# Minibinder mutants against a DUF3024 domain-containing protein

Target, from a Deltaproteobacteria bacterium: MAAGREGDELMADFTEAYVRRALEPRLRGHGTIEVQQSGPSGFTIIHHYTSEWNGRPVSLPIARLRPNGNMLRLYWKRANGRWAPYQSNGHGQFVDSLDSCLKEIDADRWRCFWG

Starting binder: QLSAYAAFMYEAMKSKISTLSDEGKREDAYEKLDDFFADPSDPKATQDLKDVLKAVEEEEAAQ

Co-folded model of the target and the binder:
Amino acid sequence: MAAGREGDELMADFTEAYVRRALEPRLRGHGTIEVQQSGPSGFTIIHHYTSEWNGRPVSLPIARLRPNGNMLRLYWKRANGRWAPYQSNGHGQFVDSLDSCLKEIDADRWRCFWG
Amino acid sequence: QLSAYAAFMYEAMKSKISTLSDEGKREDAYEKLDDFFADPSDPKATQDLKDVLKAVEEEEAAQ
């Protein structure tokens, strides 16, 4: 862990800023986005917001991205709390560029990312 | 040794640098970006890129 530790942090911080820029606008000020590393170059996207039901803070993991070759595999968190591969149109695993994954999360066509 | 993810981040950082108004600063920043991606374990290259990205953010905030 000695060599490249600061470089890893720089990449993680830039990634968080990039993901926040892509996703926070849909929140219209309702909460913030955090990106947590989950293993080498994989990460989990967290939505932090205040519940309208009870006024308490909520930290909801909305998506996870993991390396798959030279692209990223997209995961969503099921109601039972387990991560599952996201499957566009019910076929195959969604494996694509970061921008494509973020577009899919933002659109939320199957209403599985944002709770 | 760039993965598709790292290559994307390189291009995203380069795009941010391109918004610097001063040509000399842009050219210097591009060199530091290349130095970092050539050796991400180099502490000097890492610090230089951090300083570049901070300068870009500061210029954006000052507009």

All structures and effects of sequence changes were computationally predicted, not measured.

## 1. L49H/K50E

Binder L49 and K50, on helix 3, both packed against target L10. Versus the starting design, the first reference, this mutant was predicted to be a far weaker binder. No reliable pose emerged. Histidine may have covered L10 poorly, or glutamate repelled target E6.

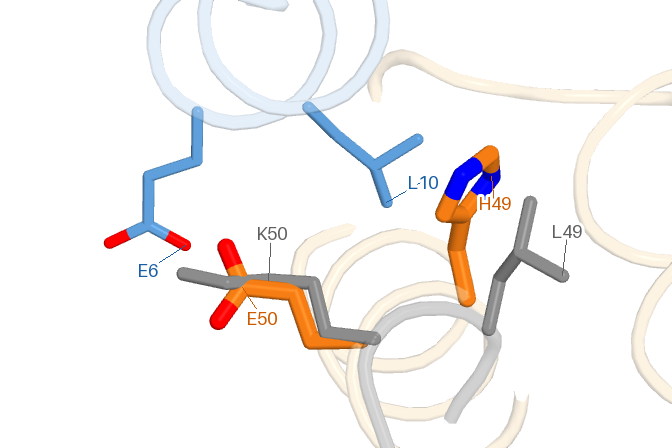
L49H/K50E on the earlier pose near target E6 and L10, with old side chains gray, new ones orange and target residues blue. Each close-up shows one of several predicted models, with close polar atoms joined by dashes; only those that persist from model to model count as bonds in the text.

## 2. Y5D/F36W

Binder Y5 (helix 1) hydrogen-bonded to target T15 and touched F43, while binder F36 (helix 2) lay against target G7 and M11. Given these replacements, predicted binding dropped sharply. The binder's placement became uncertain, perhaps from burying a charge, crowding in a larger ring, or both.

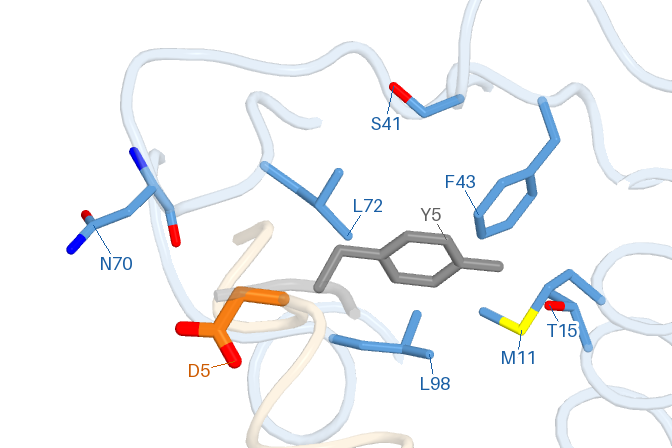
Y5D on the earlier pose, near target T15 and F43.

## 3. F8R/E60L

Binder F8 (helix 1) contacted target Y18 and L98; binder E60 (helix 3) had no steady partner. Modelled binding afterwards was about the same. R8 hydrogen-bonded to target Y18 and formed a salt bridge with D99, possibly offsetting the lost aromatic packing. L60 stayed unengaged, and neither replacement was kept.

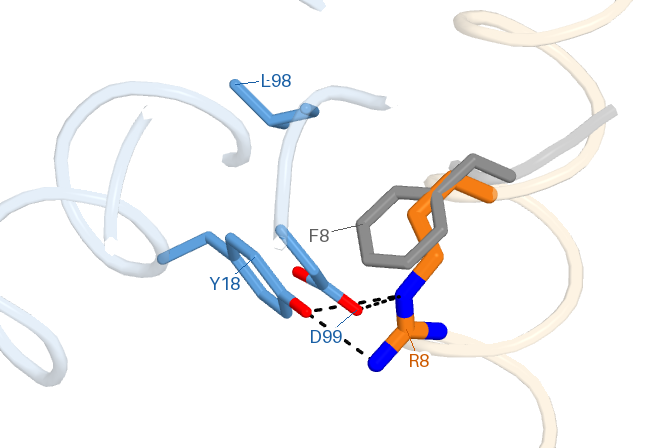
F8R with target Y18, L98 and D99.

## 4. Y5F

This replacement removed the binder hydroxyl that bonded to target T15. Versus the reference, the mutant was predicted to bind about equally well. In a shifted pose, F5 packed on target T15, F43 and L72, and binder F8 moved to target P67 and N70. Repacking may have compensated for the missing bond. The reference stood.

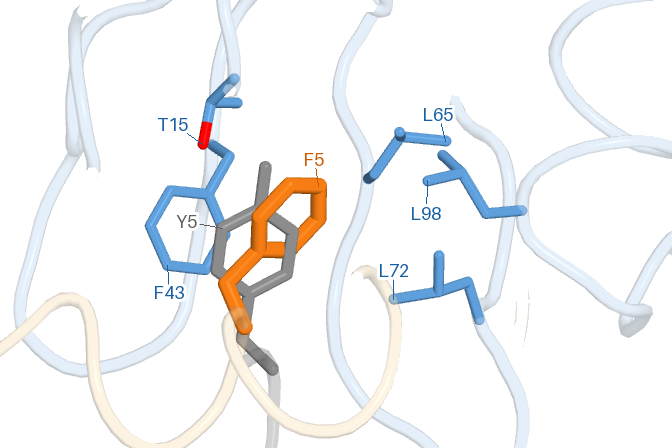
Y5F near target T15, F43 and L72, with the old binder laid onto the new pose.

## 5. F8A/A29G

Binder F8 rested on target Y18 and L98, whereas binder A29 (helix 2) made no lasting contact. Predicted binding rose, and this mutant became the reference. A8 retained only target L98, and G29 gained no partner. A smaller residue at 8 may have let helix 1 settle better, though neither replacement was tested alone.

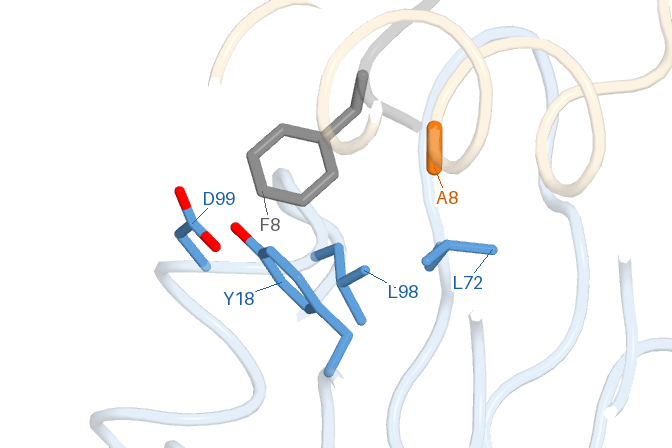
F8A with target Y18 and L98.

## 6. M9R

Binder M9 (helix 1) nestled among target M11, F14 and T15. Computed binding after M9R was much weaker. The complex had no dependable pose, probably because this largely nonpolar site suited methionine's flexible, oily chain and offered arginine no countercharge.

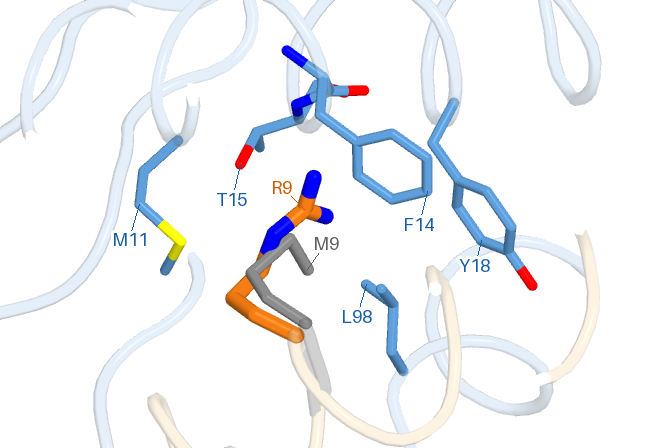
M9R on the earlier pose, among target M11, F14 and T15.

## 7. F36L

Binder F36 covered target G7 and M11. Versus the reference, the leucine mutant was expected to bind far more weakly. Its position was unresolved. Hydrophobicity alone seemed insufficient: a flat ring can lie against the helix surface that glycine exposes, which branched leucine may do poorly.

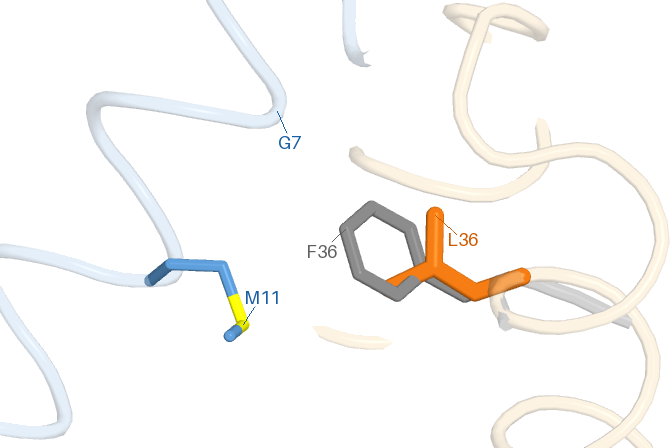
F36L on the earlier pose, beside target G7 and M11.

## 8. A12E

Binder A12 (helix 1) sat against target F14 and Y18. With glutamate there, predicted binding fell steeply. No arrangement was well supported, suggesting that the space beside these rings could not take a longer, charged side chain.

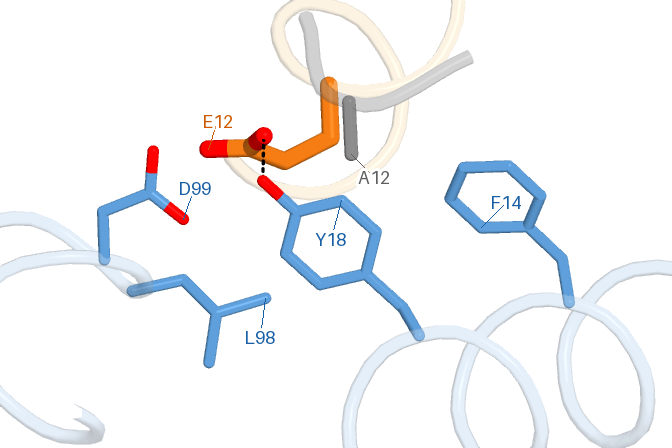
A12E beside target F14 and Y18.

## 9. M13L

Binder M13 (helix 1) packed against target F14. Modelled binding after this replacement was far weaker. Despite the conservative chemistry, no trustworthy pose remained. Leucine may have lacked the reach and flexibility to follow the ring.

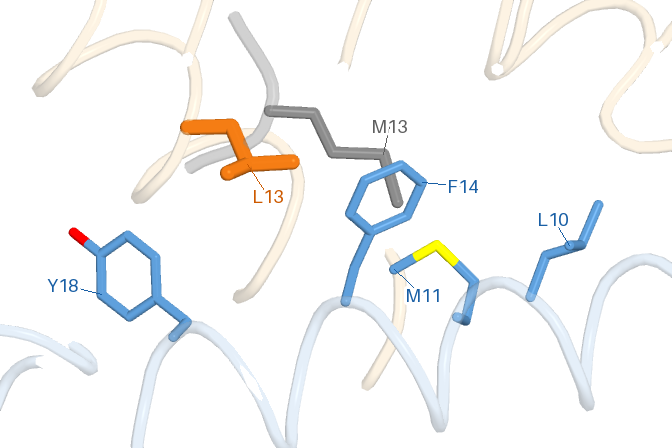
M13L near target L10, M11 and F14.

## 10. K16R

Binder K16 (helix 1) touched target F14 and lay near the similarly charged R21. Versus the reference, K16R was predicted to be the stronger binder, and it was carried forward. R16 kept target F14 and also packed against R21. Flat guanidinium groups can stack despite their like charges, which may explain the gain.

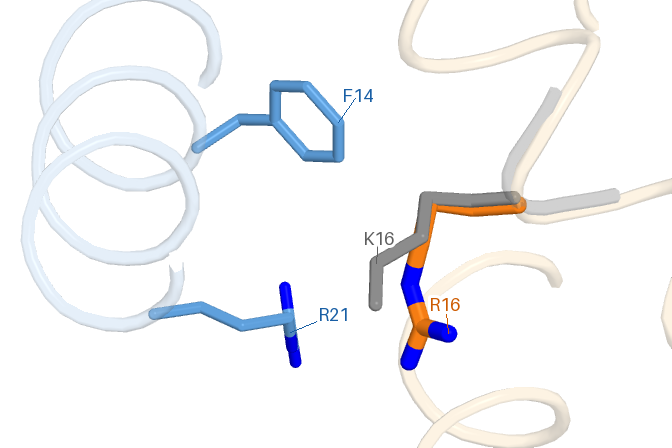
K16R with target F14 and R21.

## 11. A12R/K50P

Binder A12 adjoined target F14 and Y18, and binder K50 leaned on target L10. Given both replacements, computed binding dropped heavily. The pose was uncertain. Arginine could have overfilled the aromatic site, and proline could have disrupted helix 3.

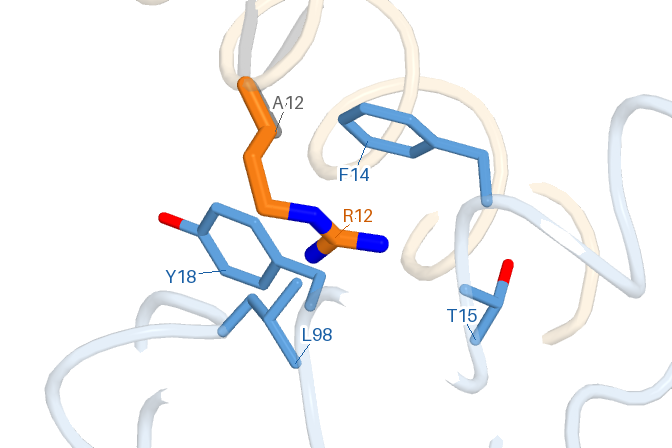
A12R on the earlier pose, near target F14 and Y18.

## 12. K50N/E57Q

On helix 3, binder K50 contacted target L10, and binder E57 formed a salt bridge with target R21. Predicted binding afterwards was much weaker. No clear pose formed. Asparagine lacks lysine's long hydrocarbon stem and glutamine lacks glutamate's charge, so either loss could have mattered.

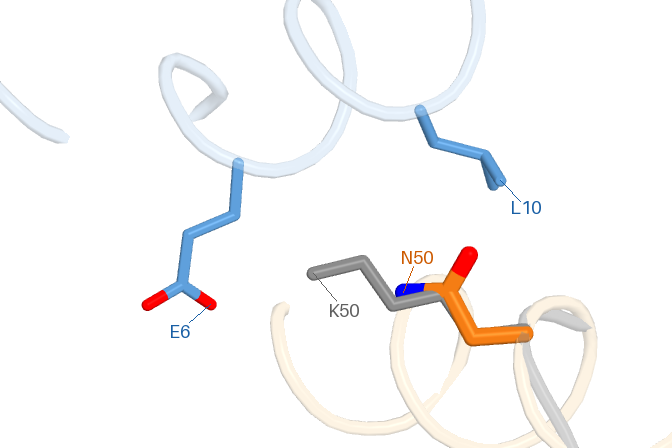
K50N on the earlier pose, near target E6 and L10.

## 13. F36M/L49G

Binder F36 met target G7 and M11, while binder L49 met target L10. Versus the reference, this mutant was modelled as a far weaker binder. The pose shifted: M36 moved onto target F14, G49 only grazed it, and binder Y5 lost its bond to target T15. Removing core bulk probably unseated the binder.

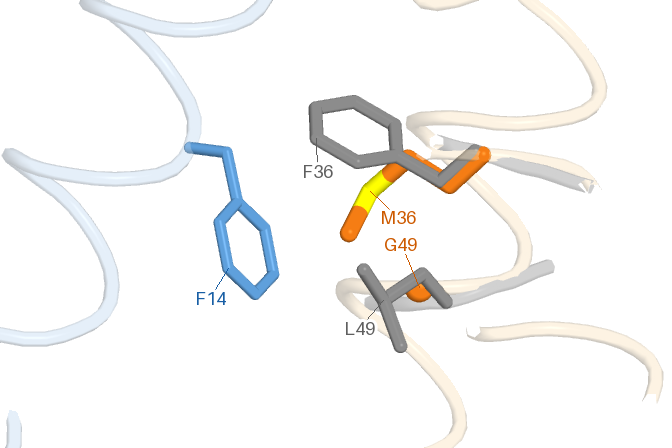
F36M/L49G near target F14, with the old binder laid onto the new pose.

## 14. Y5F

In the current reference, binder Y5 hydrogen-bonded to target T15 and Q37 and packed on T15 and F43. Given Y5F, predicted binding dropped. F5 retained only target F43. The same replacement had been neutral in mutant 4, so the hydroxyl seemed to matter more once it also engaged target Q37.

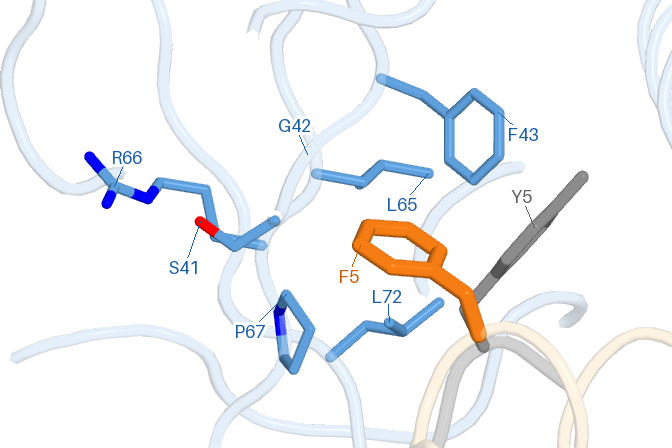
Y5F near target F43, P67 and L72.

## 15. Y5E/A8K

Binder Y5 engaged target T15, Q37 and F43, and binder A8 touched target L98. Computed binding after these replacements was far weaker. E5 merely brushed target S41, P67, M71 and L72, and K8 scarcely reached L98. Since arginine at 8 had been tolerated earlier, losing the tyrosine was the likelier cause.

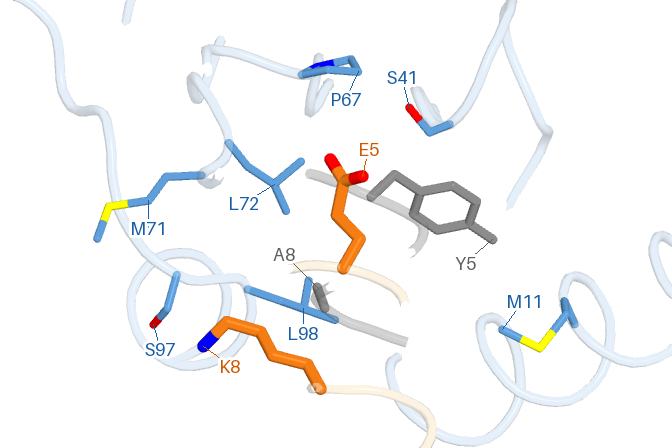
Y5E/A8K near target S41, P67, M71, L72 and L98.

## 16. A4L

Binder A4 (helix 1) fitted against target P67, N70 and M71. Versus the reference, A4L was expected to be a much weaker binder. L4 contacted target P40 instead, and binder Y5 traded its bonds to target T15 and Q37 for one to the G42 backbone. Leucine was apparently too large for alanine's niche.

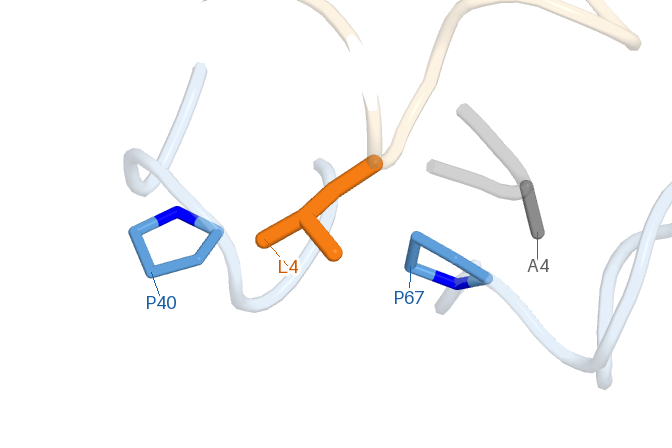
A4L near target P40 and P67, with the old binder laid onto the new pose.

## 17. Y5L/F36L

Binder Y5 held target T15, Q37 and F43, and binder F36 covered target G7 and M11. With both rings replaced, modelled binding fell sharply. In a shifted pose, L5 packed on target T15, F43 and L98 without hydrogen bonds, and L36 on target M11 and F14. F36L alone had been very costly, leaving the share of Y5L unclear.

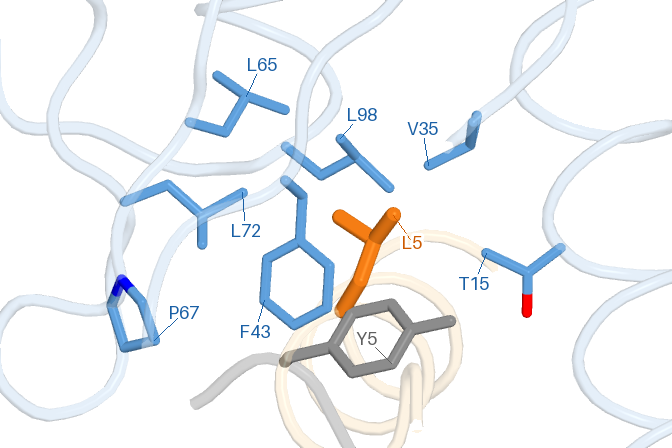
Y5L with target T15, F43 and L98.

## 18. A12M/S41L

Binder A12 faced target F14 and Y18, and binder S41, in a loop, touched target A3. Predicted binding afterwards was much weaker. No convincing pose was found. Even an uncharged side chain may have been too bulky at 12, although S41L could also have contributed.

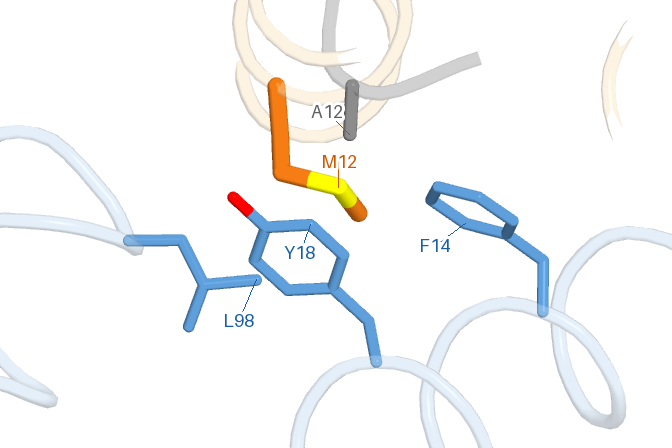
A12M near target F14 and Y18.

## 19. L53G

Binder L53 (helix 3) packed on target F14. Versus the reference, the glycine mutant was predicted to bind far more weakly. The binder had no well-defined placement. Glycine probably both uncovered target F14 and loosened the helix.

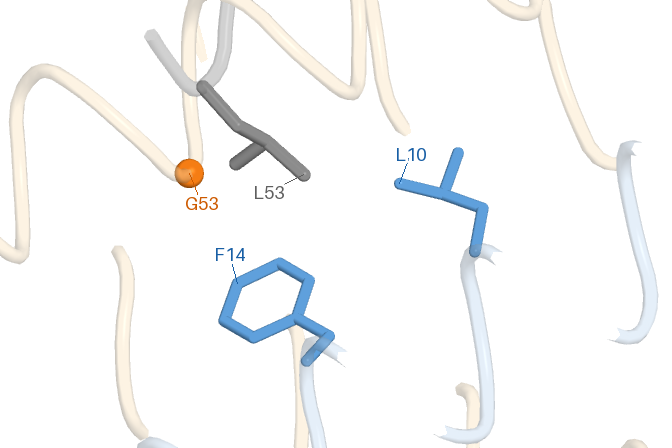
L53G on the earlier pose, near target L10 and F14.

## Final design and target preferences

The best design was mutant 10, carrying F8A/K16R/A29G. It had a confidently modelled interface and was predicted to bind far better than the start.

Final binder: QLSAYAAAMYEAMKSRISTLSDEGKREDGYEKLDDFFADPSDPKATQDLKDVLKAVEEEEAAQ

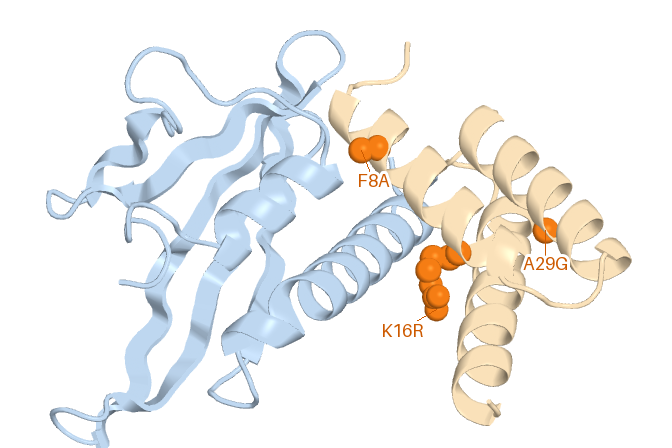
The final complex, with the target pale blue, the binder pale orange and the changed side chains as orange spheres.

The predictions favored close nonpolar packing along the target helix bearing L10, M11 and F14. On the binder, this meant methionine at 9 and 13, phenylalanine at 36 and leucine at 53. Binder L49 and K50 covered target L10, though they were changed only alongside other residues.

Around that core, the models preferred small residues at binder positions 4 and 12, and probably 8, with tyrosine at 5 bonding to target T15 and Q37. Target R21 was best met by binder R16, with salt bridges from binder E57 and E60.

The predictions argued against charge at binder positions 9 and 12, added bulk at 4 and 12, glycine at 53, and even leucine in place of M13 or F36: side-chain shape appeared to matter as much as hydrophobicity.